How does a small antibody domain hold on to a surface crowded with charge? The target here is a Crinkler effector protein N-terminal domain-containing protein from Rhizophagus irregularis. The site spans a strand and a helix, where a few hydrophobic side chains lie among lysines, aspartates and glutamates. Any partner has to compete with water for those charged groups.

Target sequence: MQITLKCFVLGENLSNSFKVKIDTGDTVLDLKKLIFEKKKNDITSKYPSELKLWKVDIGKDDEEKRKILRNQSRYTSELEGTELSPDESISKSWHSTGNRQPKENSIHVIVRGKLD

Starting binder, a nanobody (VHH): QVQLQESGGGLVMTGGSLRLSCAVSGRTSDVSGVAWFRQAPGKEREFVSGMLVYLDRTYSADSVKDRFTISRDKTKNTVYLQMNSLKPEDTAVYYCAADTELSSRPSRRPSEYDYWGQGTQVTVSS

A model of the two together, with the target as the first chain:
């Protein structure tokens, strides 16, 4: 089953958030590949595996977390996210139905490129 | 701002083979998937085979999956459809189409493809 995740790369403007359609049977590495394809010209990473991803749920009205995203280029625990392992299934974090669906109008994935 | 150009169609005998080409130009970095569709006279356009450019995933309709192979030449921005063991019922205009929405699965629905080529005729005779 396919879901849509809203992704944000740390250090970018919130207006540069973007959507990716992914099957819940796919892996986090597959998600990294799609994100990398979208952002390869905007990040320093040379390979999808160099990306770090966190599951978050940052609603449109969450001004505290959105303020953090505007002001910081690194991940902080105040975002209350969970780092995603490359080999885990997307279905571990999200489903296409029920309470584990990605919430509308939220940021679901925080992306960090390779640190140099 | 993506342009697609099909080539390689023609007349072939039952049991023969053809290779169709789809040259992709313009804003090729926006393309996430390429698919082949076909339309026989009096019928709706139907999905044949598709691929995701960056995940190297392919899908084919059940009716052709043992006979048709989709592939890509990364250096030429060209997608191919190798058609083997052709049958009269494969006679159709074949179209390539491009999808610019990021997805882990190719779409089988024509309405989800934004850019289309002009088509190339494939005719399979008895």
């Amino acid at each position: 089953m396919q879901i849509t995740l809203k992704c944000f790369v740390l250090g970018e403007n919130l207006s540069n958030s973007f959507k990716v359609k992914i099957d819940t049977g796919d892996t986090v590495l597959d998600l990294k590949k799609l994100i990398f394809e979208k952002k390869k010209n905007d990040i320093t990473s040379k390979y999808p595996s160099e990306l770090k991803l966190w599951k978050v749920d940052i609603g449109k009205d969450d001004e505290e977390k959105r303020k953090i995203l505007r002001n910081q280029s690194r991940y902080t625990s105040e975002l209350e996210g969970t780092e995603l392992s490359p080999d885990e299934s997307i279905s571990k974090s999200w489903h296409s139905t029920g309470n584990r669906q990605p919430k509308e109008n939220s940021i679901h994935v925080i992306v960090r490129g390779k640190l140099d | 701002q993506v342009q697609l150009q099909e080539s390689g169609g023609g007349l072939v005998m039952t049991g023969g083979s053809l290779r169709l080409s789809c040259a992709v130009s313009g804003r090729t970095s926006d393309v996430s998937g390429v698919a082949w569709f076909r339309q026989a006279p009096g019928k709706e356009r139907e999905f044949v085979s598709g691929m995701l450019v960056y995940l190297d995933r392919t899908y084919s309709a059940d009716s052709v999956k043992d006979r048709f192979t989709i592939s890509r030449d990364k250096t030429k921005n060209t997608v191919y459809l190798q058609m083997n063991s052709l049958k009269p019922e494969d006679t159709a205009v074949y179209y390539c189409a491009a999808d610019t929405e990021l997805s882990s699965r190719p779409s089988r629905r024509p309405s989800e493809y934004d850019y289309w080529g002009q088509g190339t005729q494939v005719t399979v005779s008895s």

All structures and binding outcomes here come from computer prediction, and none has been measured in the lab. Residues are numbered sequentially along each chain, with no antibody numbering scheme. Each variant is compared with the parent sequence, meaning the best design up to that point.

## Arginine at 103

The starting nanobody has no reliable modelled position on the target, so its Ser103, in the CDR3 loop, has no contacts to describe. What does S103R do?

Result: The change is predicted to be strongly advantageous, and this variant becomes the parent sequence. Arg103 hydrogen-bonds to target Gln2 and lies against target Lys21, even though both are positively charged. The hydrogen bond and the contact between two long carbon chains may together outweigh the repulsion.

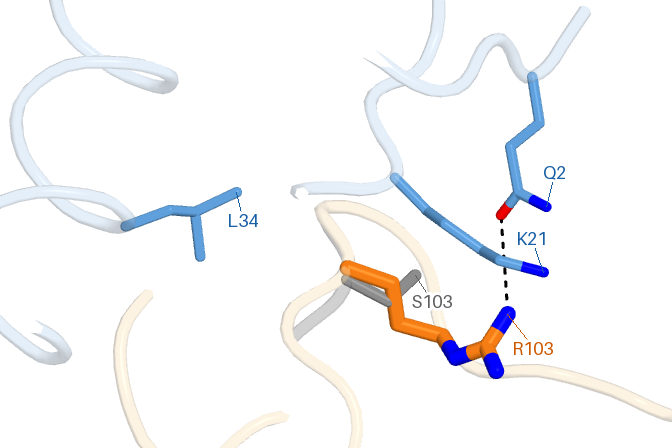
S103R with target Gln2, Lys21 and Leu34, showing the old side chain in gray, the new one in orange and target residues in blue. Dashes in these pictures mark polar contacts in a single prediction; the text goes by what most predictions agree on, which may be fewer bonds.

## Lysine at 105

Binder Arg105, also in CDR3, rests against target Asp23 and forms salt bridges with both Asp23 and Asp26. How does R105K, which keeps the charge, compare?

Result: It is predicted to be severely damaging, and Arg105 stays. The lysine only grazes target Gln2 and Asp23, and both salt bridges are gone. Arginine's broad guanidinium group probably reaches these carboxylates in a way that lysine's single amine cannot.

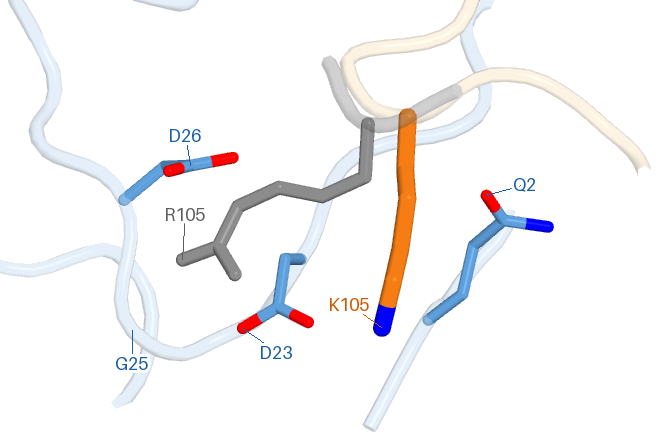
R105K with target Gln2, Asp23, Gly25 and Asp26.

## Aspartate at 112

Glu112 in the binder's CDR3 just brushes target Lys21. What happens when E112D shortens it by one carbon?

Result: The shorter acid is predicted to be tolerated, with no gain, so the parent sequence stands. Asp112 makes no lasting contact with the target, which suggests that the original touch contributes little.

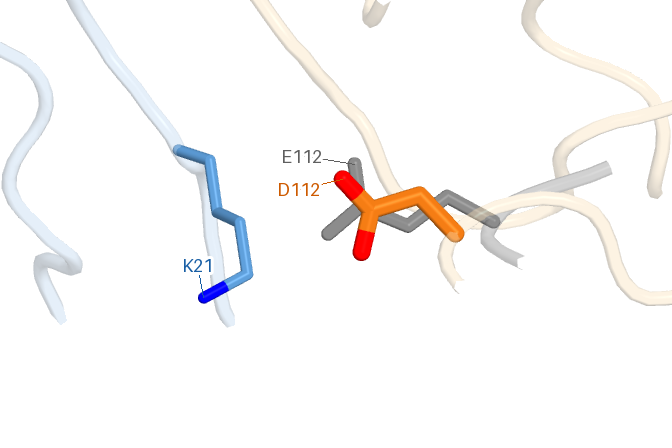
E112D with target Lys21.

## Glutamine at 103, valine at 104

Binder Arg103 contacts target Gln2 and Lys21. Its neighbour Ser104 makes a backbone-to-backbone hydrogen bond with target Lys21, sits against Ile22, and hydrogen-bonds to Asp26 and the backbone of Asp23. What follows from R103Q together with S104V?

Result: Prediction marks the pair as severely damaging, and neither change is kept. The nanobody no longer settles into a dependable position. Valine's branched side chain may crowd the space that serine occupies, but this variant cannot separate the two changes.

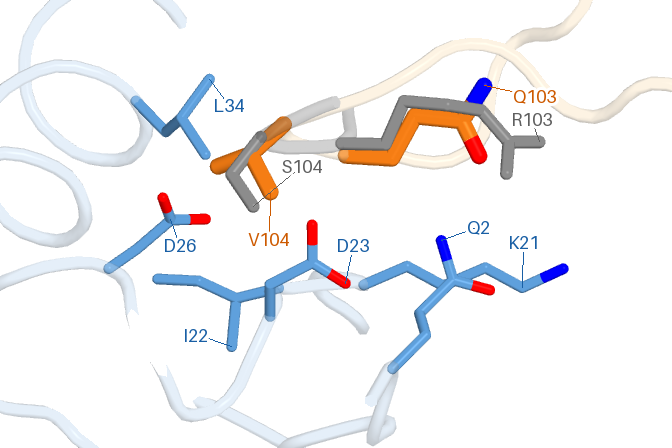
R103Q and S104V with target Gln2, Lys21, Ile22, Asp23, Asp26 and Leu34.

## Lysine at 57

In CDR2, binder Arg57 forms salt bridges with target Asp26 and Asp30. Can lysine stand in for it, in R57K?

Result: This swap is predicted to be severely damaging, so Arg57 remains. The model cannot place the nanobody with any certainty. A likely explanation is that spanning two aspartates takes arginine's reach and its several hydrogen-bond donors as well as its charge.

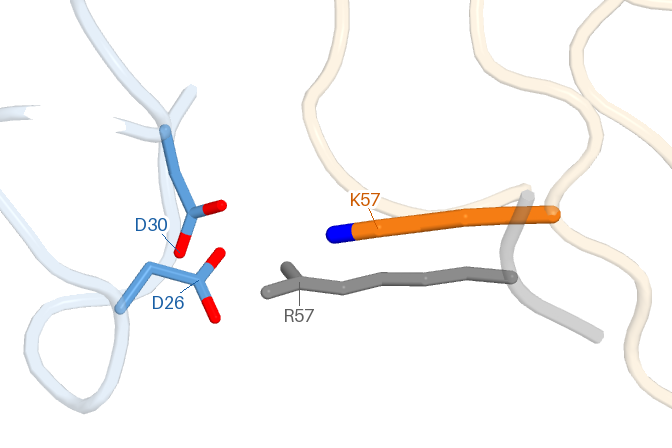
R57K with target Asp26 and Asp30.

## Valine at 102

Binder Leu102 in CDR3 nestles against target Val20 and Lys38, while its backbone hydrogen-bonds to that of Lys21. What does the smaller side chain of L102V bring?

Result: Valine is predicted to be advantageous and joins the parent sequence. It keeps those contacts and adds target Leu34. Elsewhere, binder Tyr54 gains contact with target Lys38, while binder Arg57 loses its bridge to Asp26. A compact side chain that favors strand geometry may seat better between the target's strand and helix.

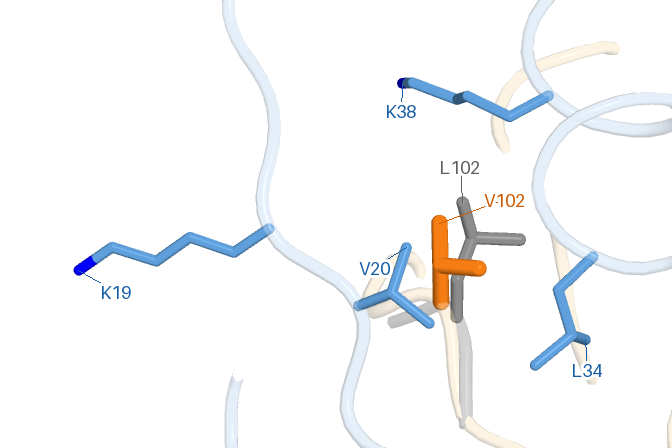
L102V with target Lys19, Val20, Leu34 and Lys38.

## Alanine at 30, aspartate at 54

The binder's own Asp30, in CDR1, scarcely meets target Lys38. Its Tyr54, in CDR2, lies across Leu34, Glu37 and Lys38 of the target helix. How do D30A and Y54D fare together?

Result: The combination is predicted to be severely damaging and is dropped. No trustworthy model of the complex emerges. Asp54 would bring a negative charge near target Glu37 and hydrophobic Leu34, a plausible cause, though D30A may share the blame.

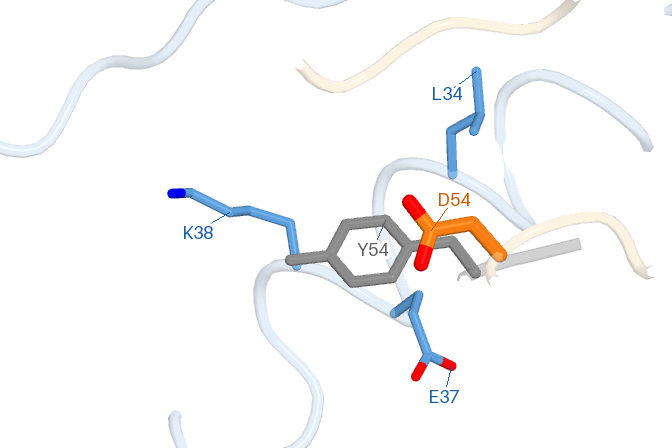
Y54D with target Leu34, Glu37 and Lys38.

## Glycine at 54, glutamate at 111

Binder Tyr54 still covers target Leu34, Glu37 and Lys38, whereas Ser111 in CDR3 has no stable contact with the target. What is the effect of Y54G with S111E?

Result: Together they are predicted to be advantageous, and both carry forward. Gly54 only skims target Lys33 and Glu37, and Glu111 makes no consistent contact. Binder Val53 now meets target Glu37, Arg57 regains its bridge to Asp26, and Arg105 lets go of Asp23. Removing the ring may let CDR2 settle differently on the helix, but neither change can be credited alone.

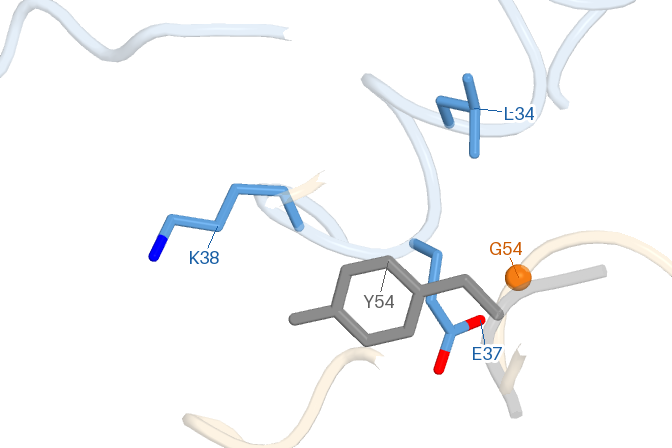
Y54G with target Leu34, Glu37 and Lys38.

## Leucine at 32, isoleucine at 52

Neither binder Ser32 in CDR1 nor Leu52 in CDR2 keeps in regular touch with the target. What do S32L and L52I do?

Result: This variant is predicted to be advantageous and becomes the parent sequence. Leu32 leans on target Glu37 and Lys38, and Ile52 lightly touches Leu34. Binder Leu55 gains contact with target Asp30, while binder Glu101 stops lying against Lys21. Charged side chains have hydrocarbon stems, and covering these with Leu32 may help, although its effect is not isolated from that of Ile52.

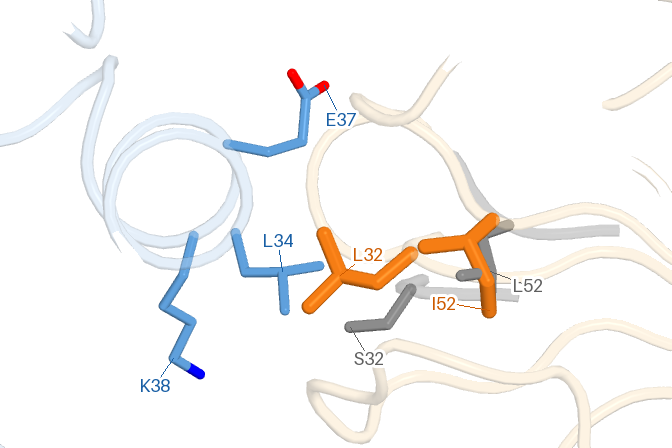
S32L and L52I with target Leu34, Glu37 and Lys38.

## Isoleucine at 102

Binder Val102 touches target Val20, Leu34 and Lys38 and pairs its backbone with Lys21. What does one extra carbon do, in V102I?

Result: Isoleucine is predicted to be damaging, so valine stays. Ile102 keeps those contacts and also reaches target Phe18, but binder Leu32 loses its hold on Glu37 and Lys38. Since valine also outperforms leucine, the space here appears to suit the smaller side chain.

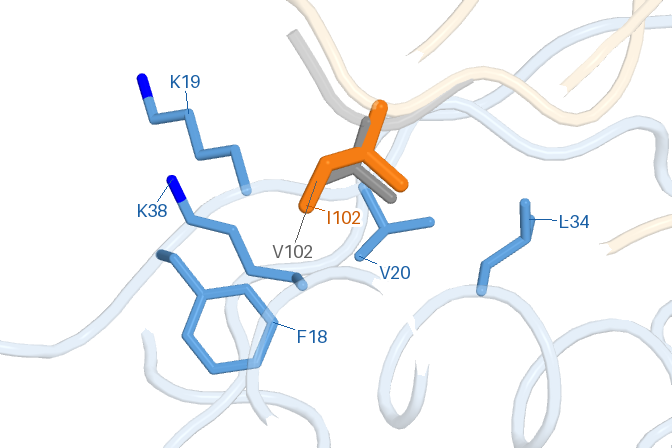
V102I with target Phe18, Lys19, Val20, Leu34 and Lys38.

## Tyrosine at 104

Binder Ser104 sits against target Ile22, with hydrogen bonds to Asp26 and to the backbones of Lys21 and Asp23. How does the site respond to S104Y?

Result: The predicted effect is severely damaging, and serine is retained. Tyr104 touches target Gln2, Ile22 and Asp23 and keeps the backbone bond to Lys21, but the other hydrogen bonds disappear. Binder Arg103 also loses its packing with Lys21, and Arg105 its bridge to Asp26. The bulky ring probably pushes this stretch of CDR3 out of place.

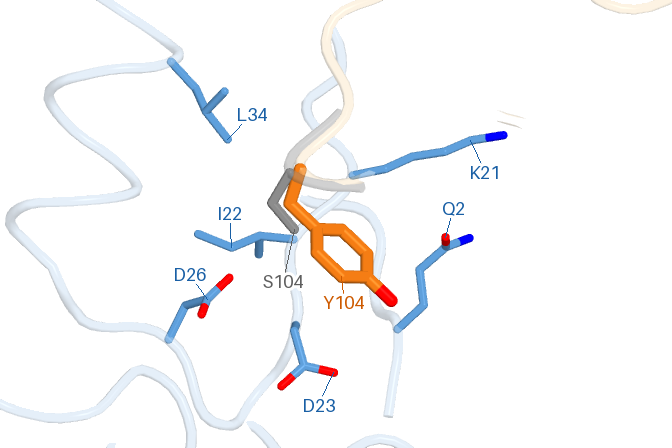
S104Y with target Gln2, Lys21, Ile22, Asp23, Asp26 and Leu34.

## Valine at 103

In the current parent sequence, binder Arg103 lies along target Lys21, with their like charges close and no hydrogen bond to Gln2. What happens with R103V?

Result: Valine is predicted to be tolerated, ranking about level, and is not adopted. It still rests on Lys21, without the repulsion. At this stage the position seems to need nonpolar contact, which serine is poorly equipped to supply, more than it needs a charge.

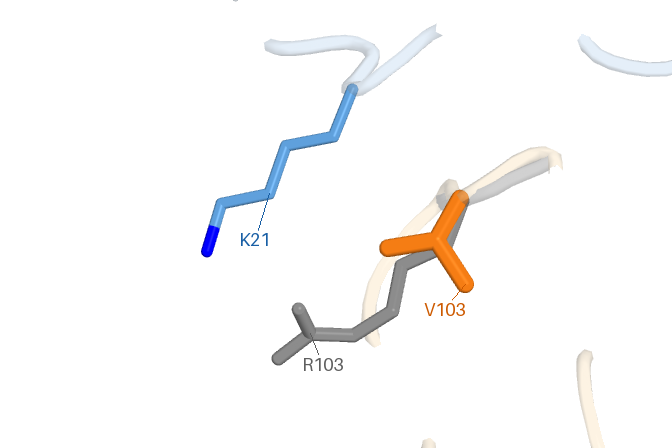
R103V with target Lys21.

## Isoleucine at 53

Binder Val53 in CDR2 rests against target Glu37. Does V53I alter the picture?

Result: The larger residue is predicted to be tolerated, and the parent sequence is unchanged. Ile53 makes the same contact, so its extra carbon apparently finds nothing more to hold.

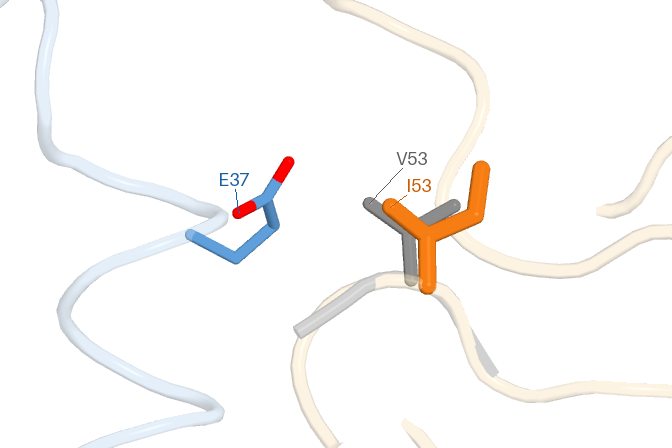
V53I with target Glu37.

## Leucine at 53

V53L moves the branch point of binder Val53, the residue beside target Glu37, one carbon outward. What difference does that make?

Result: Leucine is predicted to be tolerated too, and valine remains. Leu53 only brushes Glu37, suggesting that a close fit matters little here.

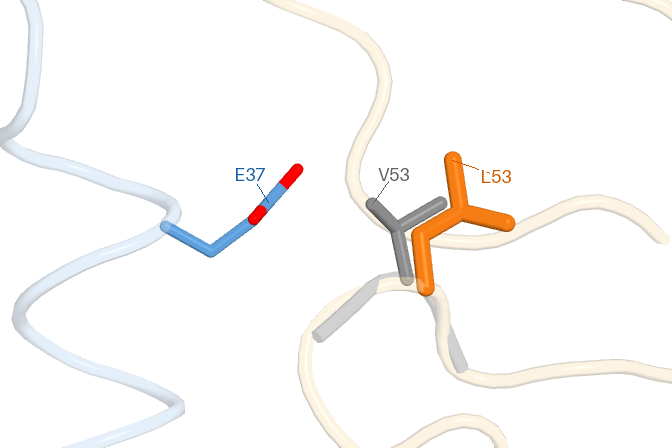
V53L with target Glu37.

## Alanine at 104, histidine at 105

Binder Ser104 contacts target Lys21, Ile22, Asp23 and Asp26, and Arg105 now forms a salt bridge with Asp26 alone. How do S104A and R105H perform together?

Result: The pair is predicted to be tolerated but does not displace the parent sequence. Ala104 keeps the backbone bond to Lys21 and the contact with Ile22, while losing serine's other hydrogen bonds. His105 lies against Asp26 and hydrogen-bonds to it. Small size may therefore matter more than the hydroxyl at 104, and histidine may preserve a link to Asp26 that lysine, in an earlier background, does not.

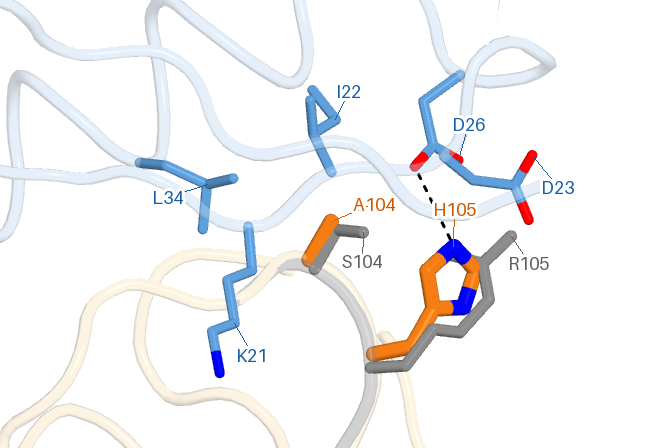
S104A and R105H with target Lys21, Ile22, Asp23, Asp26 and Leu34.

## What the predictions favor

The best design carries S32L, L52I, Y54G, L102V, S103R and S111E. It is predicted to be strongly advantageous over the start, with a confidently modelled interface.

Final sequence: QVQLQESGGGLVMTGGSLRLSCAVSGRTSDVLGVAWFRQAPGKEREFVSGMIVGLDRTYSADSVKDRFTISRDKTKNTVYLQMNSLKPEDTAVYYCAADTEVRSRPSRRPEEYDYWGQGTQVTVSS

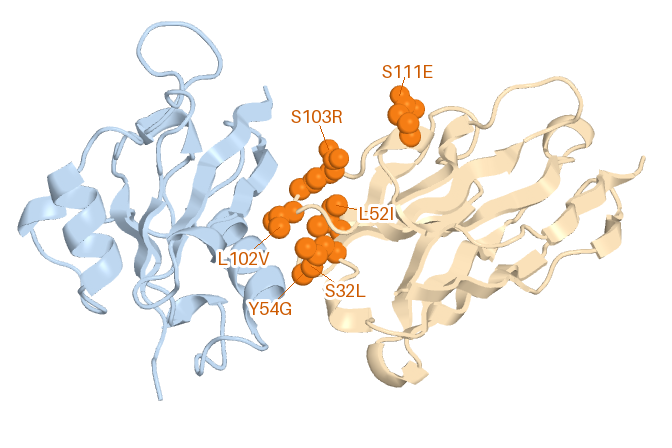
The whole final complex, with the target in pale blue, the binder in pale orange and side chains that differ from the start as orange spheres.

Along the target strand, the predictions favor a CDR3 that pairs its backbone with Lys21 through binder positions 102 and 104. Valine suits 102 better than leucine or isoleucine. Position 103 takes arginine or valine against target Lys21, which also forms a salt bridge with binder Glu101. Position 104 is best kept small, as serine or, alongside His105, alanine.

At target Asp26 and Asp30, the predictions favor binder Arg57, with Arg105 or possibly histidine also engaging Asp26. On the helix, they favor aliphatic side chains: binder Leu32 against Glu37 and Lys38, Leu55 against Asp30, Lys33 and Leu34, and valine, isoleucine or leucine at 53. Binder position 54 does not appear to need its ring.

The changes to avoid are lysine at binder positions 57 and 105, extra bulk at 102 or 104, and possibly an acid at 54, though that appears only in combination with another change.